The target is Protease I from Clostridia.

Target sequence: MTGRKKKIVVLAEEGYEDLELWYPAIRLREEGYHVDIVGSGSQKKYTGKYGTTVQVDLDYDAILSKDYDGIIVPGGWAPDKLRRCQGILDLVKEFADEGKLLATICHGGWVFISAKVVKGYKMTCVNAIIDDIENAGATYIDDEVIVDRNMITSRTPKDLPSFMKAIIDFLQQ

Starting minibinder sequence: GPFEGLSPEEALARMLELLSDEQARLLFRIVDKMDEAYDGTQTADELLRQVATPEEYAEFRRIREIMAEAFQ

Structure prediction before any mutation:
């Protein structure tokens, strides 16, 4: 067994939901995890819907999935841009193929849909994308957090405490 | 950990302590309007121009400058 410190990717793009990015990042760092903010290469810094800014630590093309334990996709407007970047989709697919944490909230499910990794999973999401989830072959369940194997999903910022509790429980196994 | 049990509203409040109550209300109101208008084709600035009066646009930009420092 090599190193014990878990490393997590948190994706970022312009228009990210500020709580859905910062709450997981801060919560995981305080819990002792290493978090990299990972961008699409379009910018070195992104602005959230509410105006916070985040500096990109690395872009997707500098990431080796073998060095990480999971990926978290915040919602907002960012997923619409993230899902258009093939490199991001390929990275998500690598995490999925390796059975690593796939976590997302709100509109972030669009990225997993575009990466084609949701079929056969039970998931939740913001109500606006329920049809997209179901048409992609997942089973929608309305709950603050759904845990199905390595897939952990939530709906909106009010669900963040349950979302992160489930993620931390998963990472501690 | 230190943030365990913190509600999303409490986390947002920590982020917004830099704003007056009036600024925070404007921020939430304008973002709600932008969300409603968003169709995937607009930039954030295009959305803001679509939903804000000139006075709201100017104040929203000042608020974003303040928010930009929240996690610096």
């Amino acid at each position: 067994m090599t190193g014990r410190k878990k490393k997590i990717v948190v994706l970022a793009e312009e228009g990210y939901e500020d709580l859905e990015l910062w709450y997981p990042a801060i919560r995981l760092r305080e819990e002792g995890y290493h978090v990299d903010i990972v961008g699409s290469g379009s910018q070195k810094k992104y602005t959230g819907k509410y105006g916070t800014t985040v500096q990109v630590d690395l872009d997707y093309d500098a990431i080796l999935s073998k060095d990480y334990d999971g990926i978290i996709v915040p919602g907002g407007w960012a997923p619409d841009k993230l899902r258009r970047c093939q490199g991001i989709l390929d990275l998500v697919k690598e995490f999925a193929d390796e059975g690593k944490l796939l976590a997302t909230i709100c509109h972030g499910g669009w990225v997993f849909i575009s990466a084609k990794v949701v079929k056969g999973y039970k998931m939740t999401c913001v109500n606006a994308i329920i049809d997209d989830i179901e048409n992609a072959g997942a089973t929608y369940i309305d709950d603050e957090v759904i845990v199905d194997r390595n897939m952990i999903t939530s709906r909106t910022p009010k669900d963040l405490p349950s979302f992160m509790k489930a993620i931390i429980d998963f990472l501690q196994q | 950990g230190p943030f365990e049990g913190l509600s999303p509203e409490e986390a947002l409040a920590r982020m917004l302590e830099l704003l007056s109550d009036e600024q925070a209300r404007l921020l939430f109101r304008i973002v709600d309007k932008m969300d409603e208008a968003y169709d995937g084709t607009q930039t954030a600035d295009e959305l803001l121009r679509q939903v804000a009066t000139p006075e709201e646009y100017a104040e929203f930009r000042r608020i974003r400058e303040i928010m930009a420092e929240a996690f610096q």

All structures and outcomes here are computed predictions, assessed where the two proteins meet, and none is a measurement.

The starting binder is the first baseline, the best design so far. What does Met67Glu do to it, given that Met67, in the binder's helix 4, rests against target Tyr50, Gly51 and Thr52?

Result: The modelled interface deteriorates sharply, and the variant cannot be placed reliably on the target. A charged carboxylate probably suits this uncharged patch poorly.

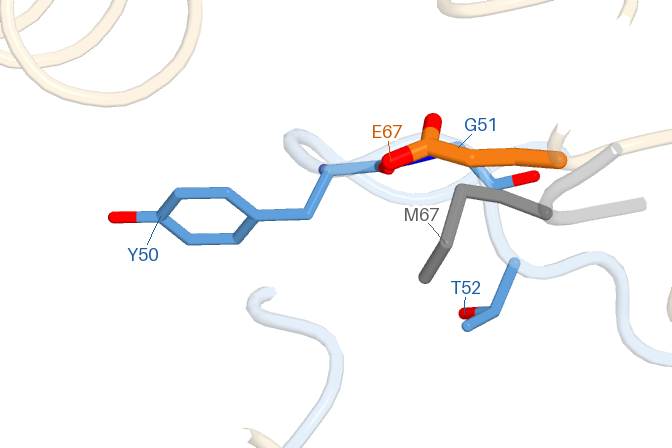
Met67Glu beside target Tyr50, Gly51 and Thr52, with the old side chain gray, the new one orange and target residues blue. The close-ups each come from a single predicted structure, whose polar contacts are dashed; the description keeps to bonds found in a majority of the models.

How does a positive charge, Met67Arg, fare against the same target residues?

Result: This mutation is expected to reduce affinity greatly, and the binding pose is again uncertain. With both charges faring badly, the likely problem is losing methionine's nonpolar fit.

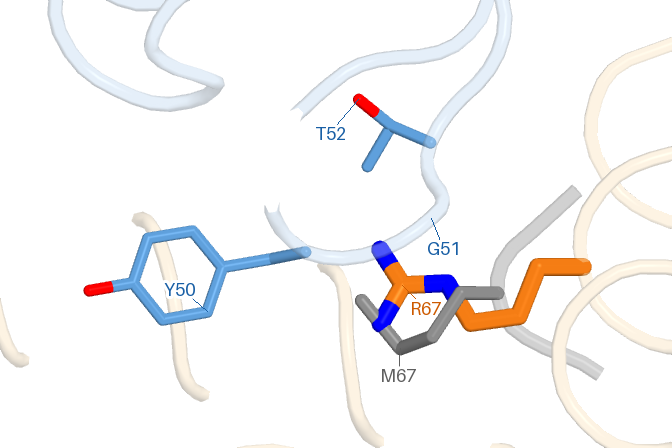
Met67Arg with target Tyr50, Gly51 and Thr52.

In binder helix 4, Arg64 touches target Gly51, while Ala68 hydrogen-bonds through its backbone to target Gly51 and Thr53. What follows from Arg64Leu with Ala68Met?

Result: The modelled interface becomes far worse, with no dependable pose. Methionine may crowd the close backbone approach, but the two mutations cannot be separated here.

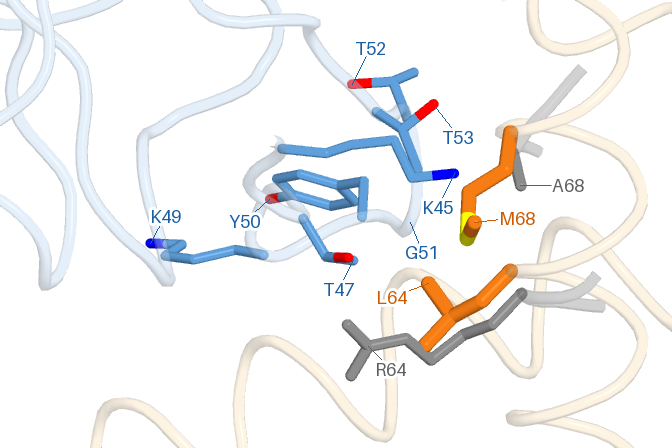
Ala68Met and Arg64Leu, overlaid on the baseline pose, near target Thr47, Gly51 and Thr53.

What happens when Arg64Tyr alone changes the side chain lying against target Gly51?

Result: Predicted affinity falls steeply, and no clear pose emerges. A rigid ring may fit less readily than flexible arginine.

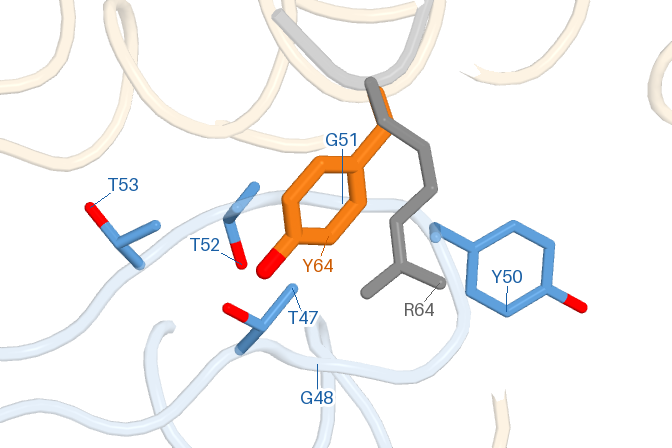
Arg64Tyr, overlaid on the baseline pose, near target Thr47, Gly48 and Gly51.

Binder loop residue Glu4 grazes target Arg27, and Ala68 bonds to target Gly51 and Thr53. What is the effect of Glu4Tyr with Ala68Thr?

Result: There is a large deterioration in the modelled interface, and the pose is unresolved. Threonine branches close to the backbone and could disturb those bonds, though Glu4Tyr may contribute.

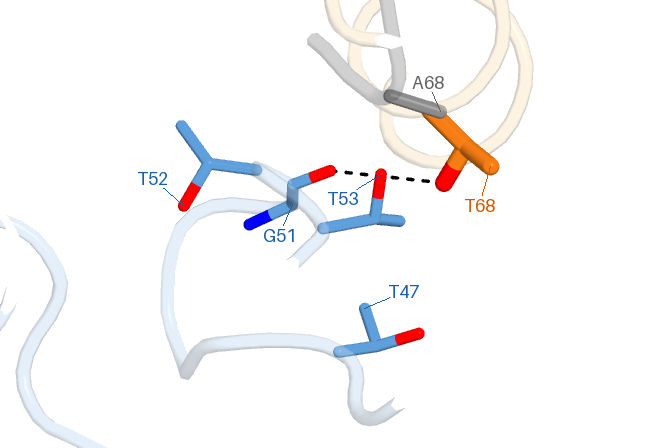
Ala68Thr with target Thr47, Gly51, Thr52 and Thr53.

In binder helix 2, Phe28 contacts target Tyr50 and Met34 contacts target Trp77. How does Phe28Trp with Met34Phe compare?

Result: The pair is expected to reduce affinity substantially, and the binder finds no reliable position. Either bulkier side chain might overfill the space beside the target's rings.

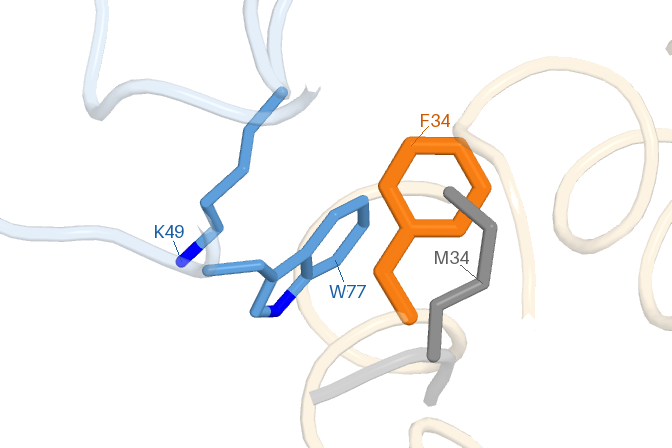
Met34Phe with target Lys49 and Trp77.

Pro8, in binder helix 1, sits against target Pro157, Lys158, Leu160 and Pro161. What does Pro8Gln change?

Result: The modelled interface holds roughly level, and the baseline stays. Gln8 keeps only the contact with target Pro157, so proline's particular fit seems dispensable.

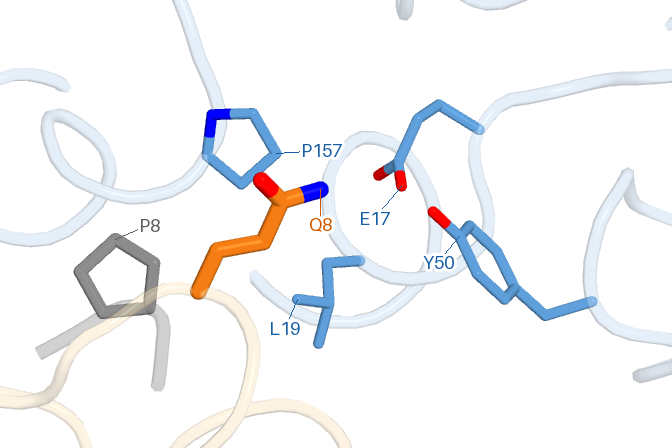
Pro8Gln, with the old binder overlaid on the new pose, near target Leu19 and Pro157.

What does Arg64Ile do where the binder's arginine meets target Gly51?

Result: Affinity is expected to drop markedly, with the pose in doubt. Arginine's length or charge may matter, but its modest contact does not explain so large an effect.

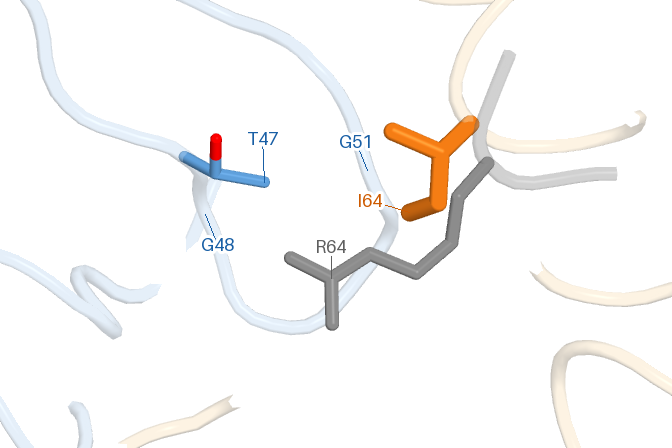
Arg64Ile with target Thr47, Gly48 and Gly51.

Met67Lys keeps an unbranched chain facing target Tyr50, Gly51 and Thr52. How does it perform?

Result: Once more the modelled interface deteriorates badly and lacks a trustworthy pose. A similar shape apparently cannot make up for a charged tip.

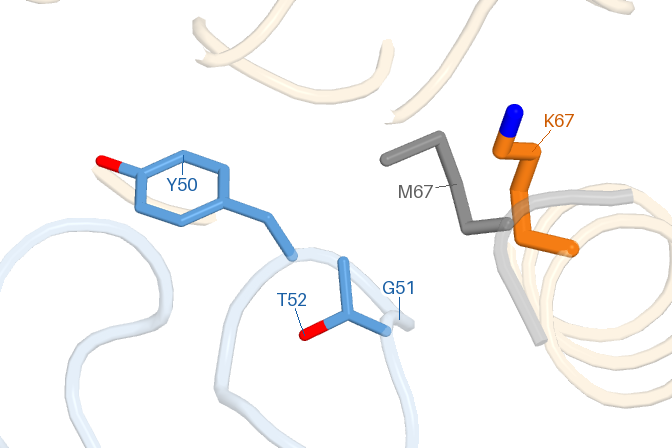
Met67Lys with target Tyr50, Gly51 and Thr52.

Phe3, in the binder's opening loop, leans on target Ile26. What comes of Phe3Gln?

Result: The modelled interface improves, and this variant becomes the baseline. Gln3 only brushes target Glu30, but contacts shift elsewhere. Binder Pro8 gains target Tyr23, the backbone of binder Gly40 hydrogen-bonds to target Arg84, and binder Gln72 adds a bond to the target's Thr53 backbone. Binder Pro2, Pro8 and Leu12 lose target Glu30, Lys158 and Leu19, respectively. Removing the ring may let the binder settle differently.

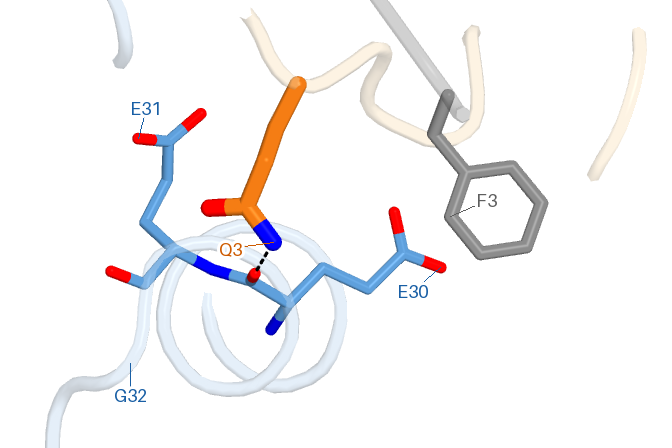
Phe3Gln, with the old binder overlaid on the new pose, near target Glu30, Glu31 and Gly32.

Binder Met34 lies against target Trp77, and the terminal Gln72 hydrogen-bonds to target Thr53. What do Met34Leu and Gln72Tyr do together?

Result: A large reduction in affinity is expected, and no convincing pose appears. Either branching at position 34 or losing glutamine's amide could be responsible.

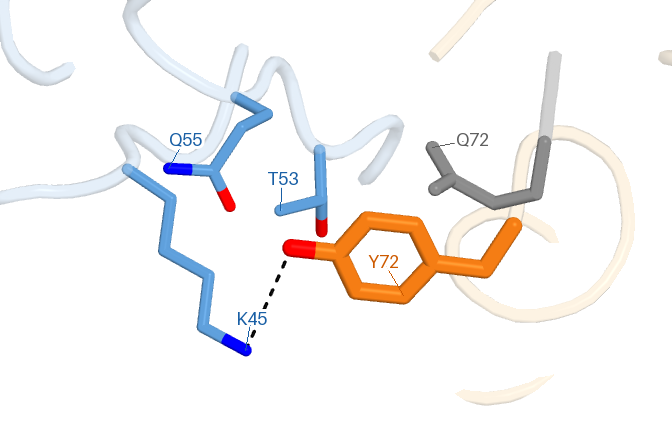
Gln72Tyr with target Lys45, Thr53 and Gln55.

Binder Pro8 now contacts target Tyr23, Leu160 and Pro161, while Ala68 still bonds to target Gly51 and Thr53. How does Pro8Val with Ala68Asn fare?

Result: The modelled interface deteriorates severely, leaving the pose undetermined. Since position 8 tolerated glutamine, Ala68Asn is the likelier cause, though it is not tested alone.

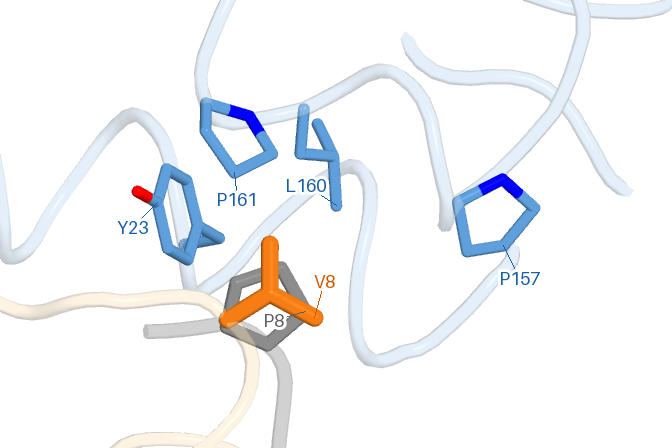
Pro8Val with target Tyr23, Pro157, Leu160 and Pro161.

What does Ala68Met do by itself, where the binder's backbone meets target Gly51 and Thr53?

Result: It is expected to reduce affinity greatly, with no settled pose. This single mutation supports the idea that those backbone bonds need a small side chain.

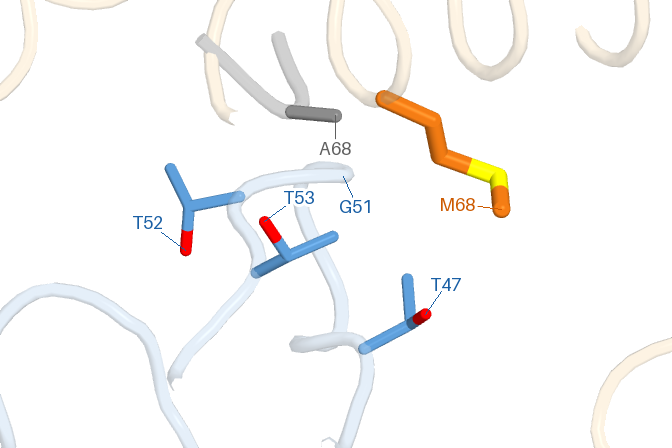
Ala68Met with target Thr47, Gly51, Thr52 and Thr53.

Val31, in binder helix 2, nestles against target Lys49 and Tyr50. What is the outcome of Val31Ser?

Result: The modelled interface suffers heavily, and the binder's placement is unreliable. Small, polar serine probably cannot replace valine's nonpolar contact with the ring and the lysine's carbon chain.

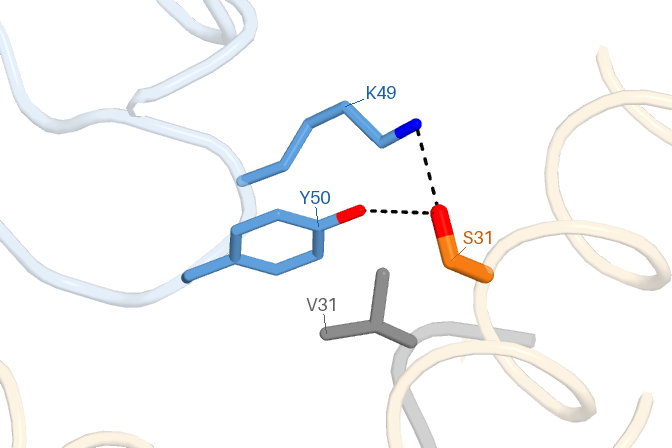
Val31Ser with target Lys49 and Tyr50.

In this baseline, binder Met67 touches target Tyr50 and Gly51. How does the nonpolar substitution Met67Ile compare?

Result: Predicted affinity is much lower. Ile67 touches target Gly51 and Thr52 but misses Tyr50. Binder Ala68 loses its bond to target Thr53, and binder Pro8 and Phe71 lose target Tyr23 and Ile26, respectively. The site seems to need methionine's reach and flexibility as well as its nonpolar character.

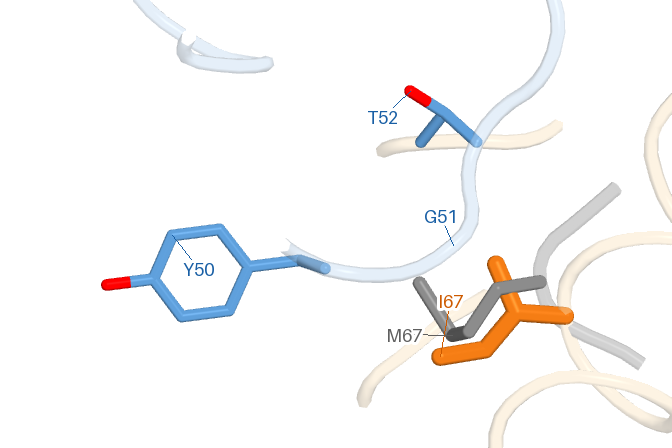
Met67Ile with target Tyr50, Gly51 and Thr52.

What happens when Ala68Ile puts a branched side chain where the binder bonds to target Gly51 and Thr53?

Result: The modelled interface deteriorates greatly, and no pose is well supported. Every replacement tried here is larger than alanine, which points to crowding.

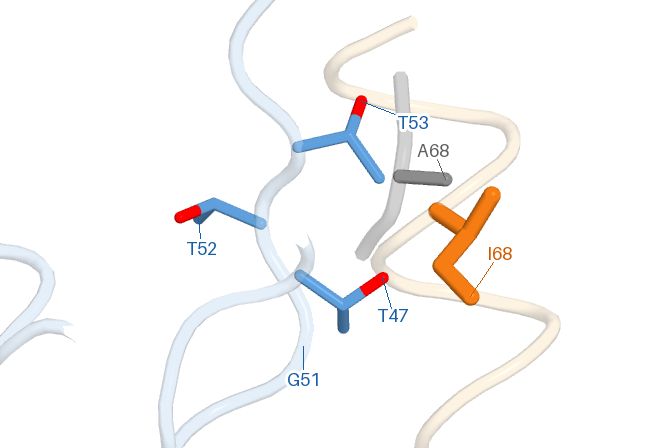
Ala68Ile with target Thr47, Gly51, Thr52 and Thr53.

Binder Glu4 now skims target Glu30, and Arg64 lightly touches target Glu14, Thr47 and Gly51. What do Glu4Asp and Arg64Gln bring?

Result: Together they are expected to reduce affinity considerably. Asp4 has no stable contact, and Gln64 only grazes target Gly51. Binder Met67 loses target Tyr50, and binder Ala68 loses its bond to target Thr53. Arginine may help position helix 4, perhaps through attraction to target Glu14, though Glu4Asp could share the blame.

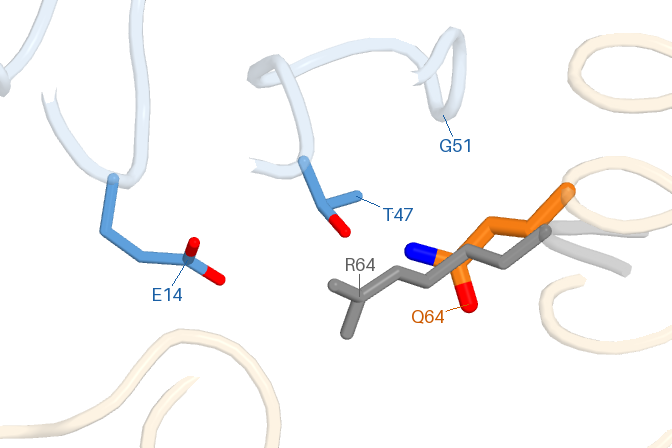
Arg64Gln with target Glu14, Thr47 and Gly51.

Binder Gln3 brushes target Glu30, and Pro8 rests on target Tyr23, Leu160 and Pro161. How does Gln3Lys with Pro8Leu fare?

Result: The modelled interface improves greatly, making this variant the baseline. Lys3 has no lasting contact, while Leu8 keeps proline's partners and adds target Lys158. Binder Ala11 gains target Tyr23, and the backbone of binder Leu6 bonds to target Glu30. The bond from binder Gly40 to target Arg84 disappears, as does one from binder Gln72 to target Thr53. Leucine may fill this nonpolar patch better, and lysine may complement nearby acidic residues, but neither mutation is isolated.

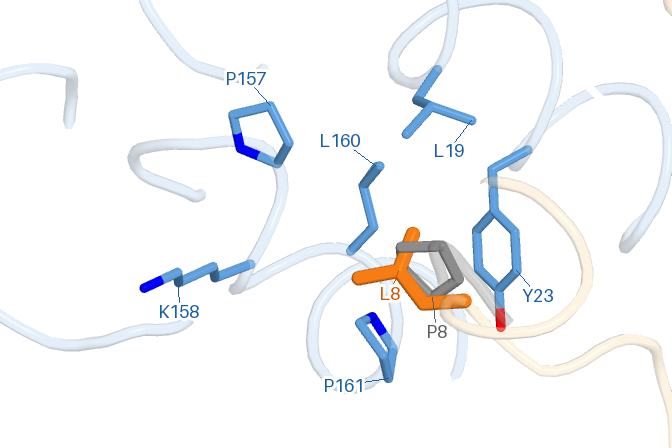
Pro8Leu with target Leu19, Tyr23, Pro157, Lys158, Leu160 and Pro161.

The best design overall thus differs from the start by Phe3Lys and Pro8Leu. Its modelled interface is far better and is predicted with confidence.

Final sequence: GPKEGLSLEEALARMLELLSDEQARLLFRIVDKMDEAYDGTQTADELLRQVATPEEYAEFRRIREIMAEAFQ

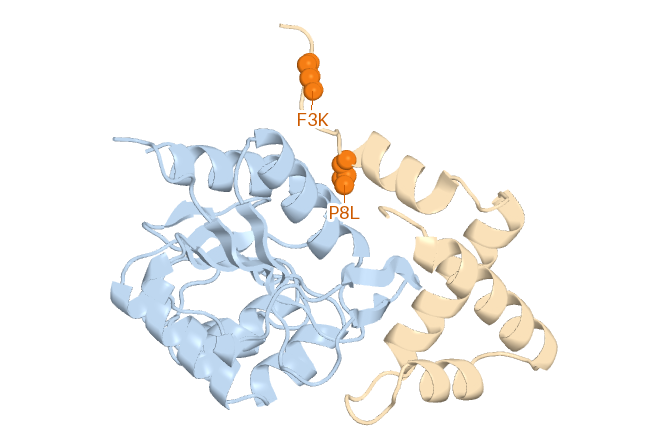
The final complex, with the target pale blue, the binder pale orange and the changed side chains as orange spheres.

The predictions favor a close fit around target Lys49 to Thr53. On the binder, that means small Ala68 where the backbones hydrogen-bond, flexible nonpolar Met67, long charged Arg64 and nonpolar Val31. They disfavor enlarging position 68, charge or branching at 67, shorter or aromatic replacements at 64, and serine at 31.

The best model also keeps binder Leu27 and Phe28 against target Tyr50, and binder Met34, Tyr38 and Leu47 around target Trp77. Binder Asp35 forms a salt bridge with target Lys49, and binder Phe71 covers target Trp22, Ile26 and Thr52. These residues are not varied singly, so their individual importance is uncertain.

The predicted room for gain lies near the binder's N-terminus, with a polar residue in place of phenylalanine at position 3 and, alongside Lys3, a leucine at position 8 facing target Tyr23, Leu160 and Pro161.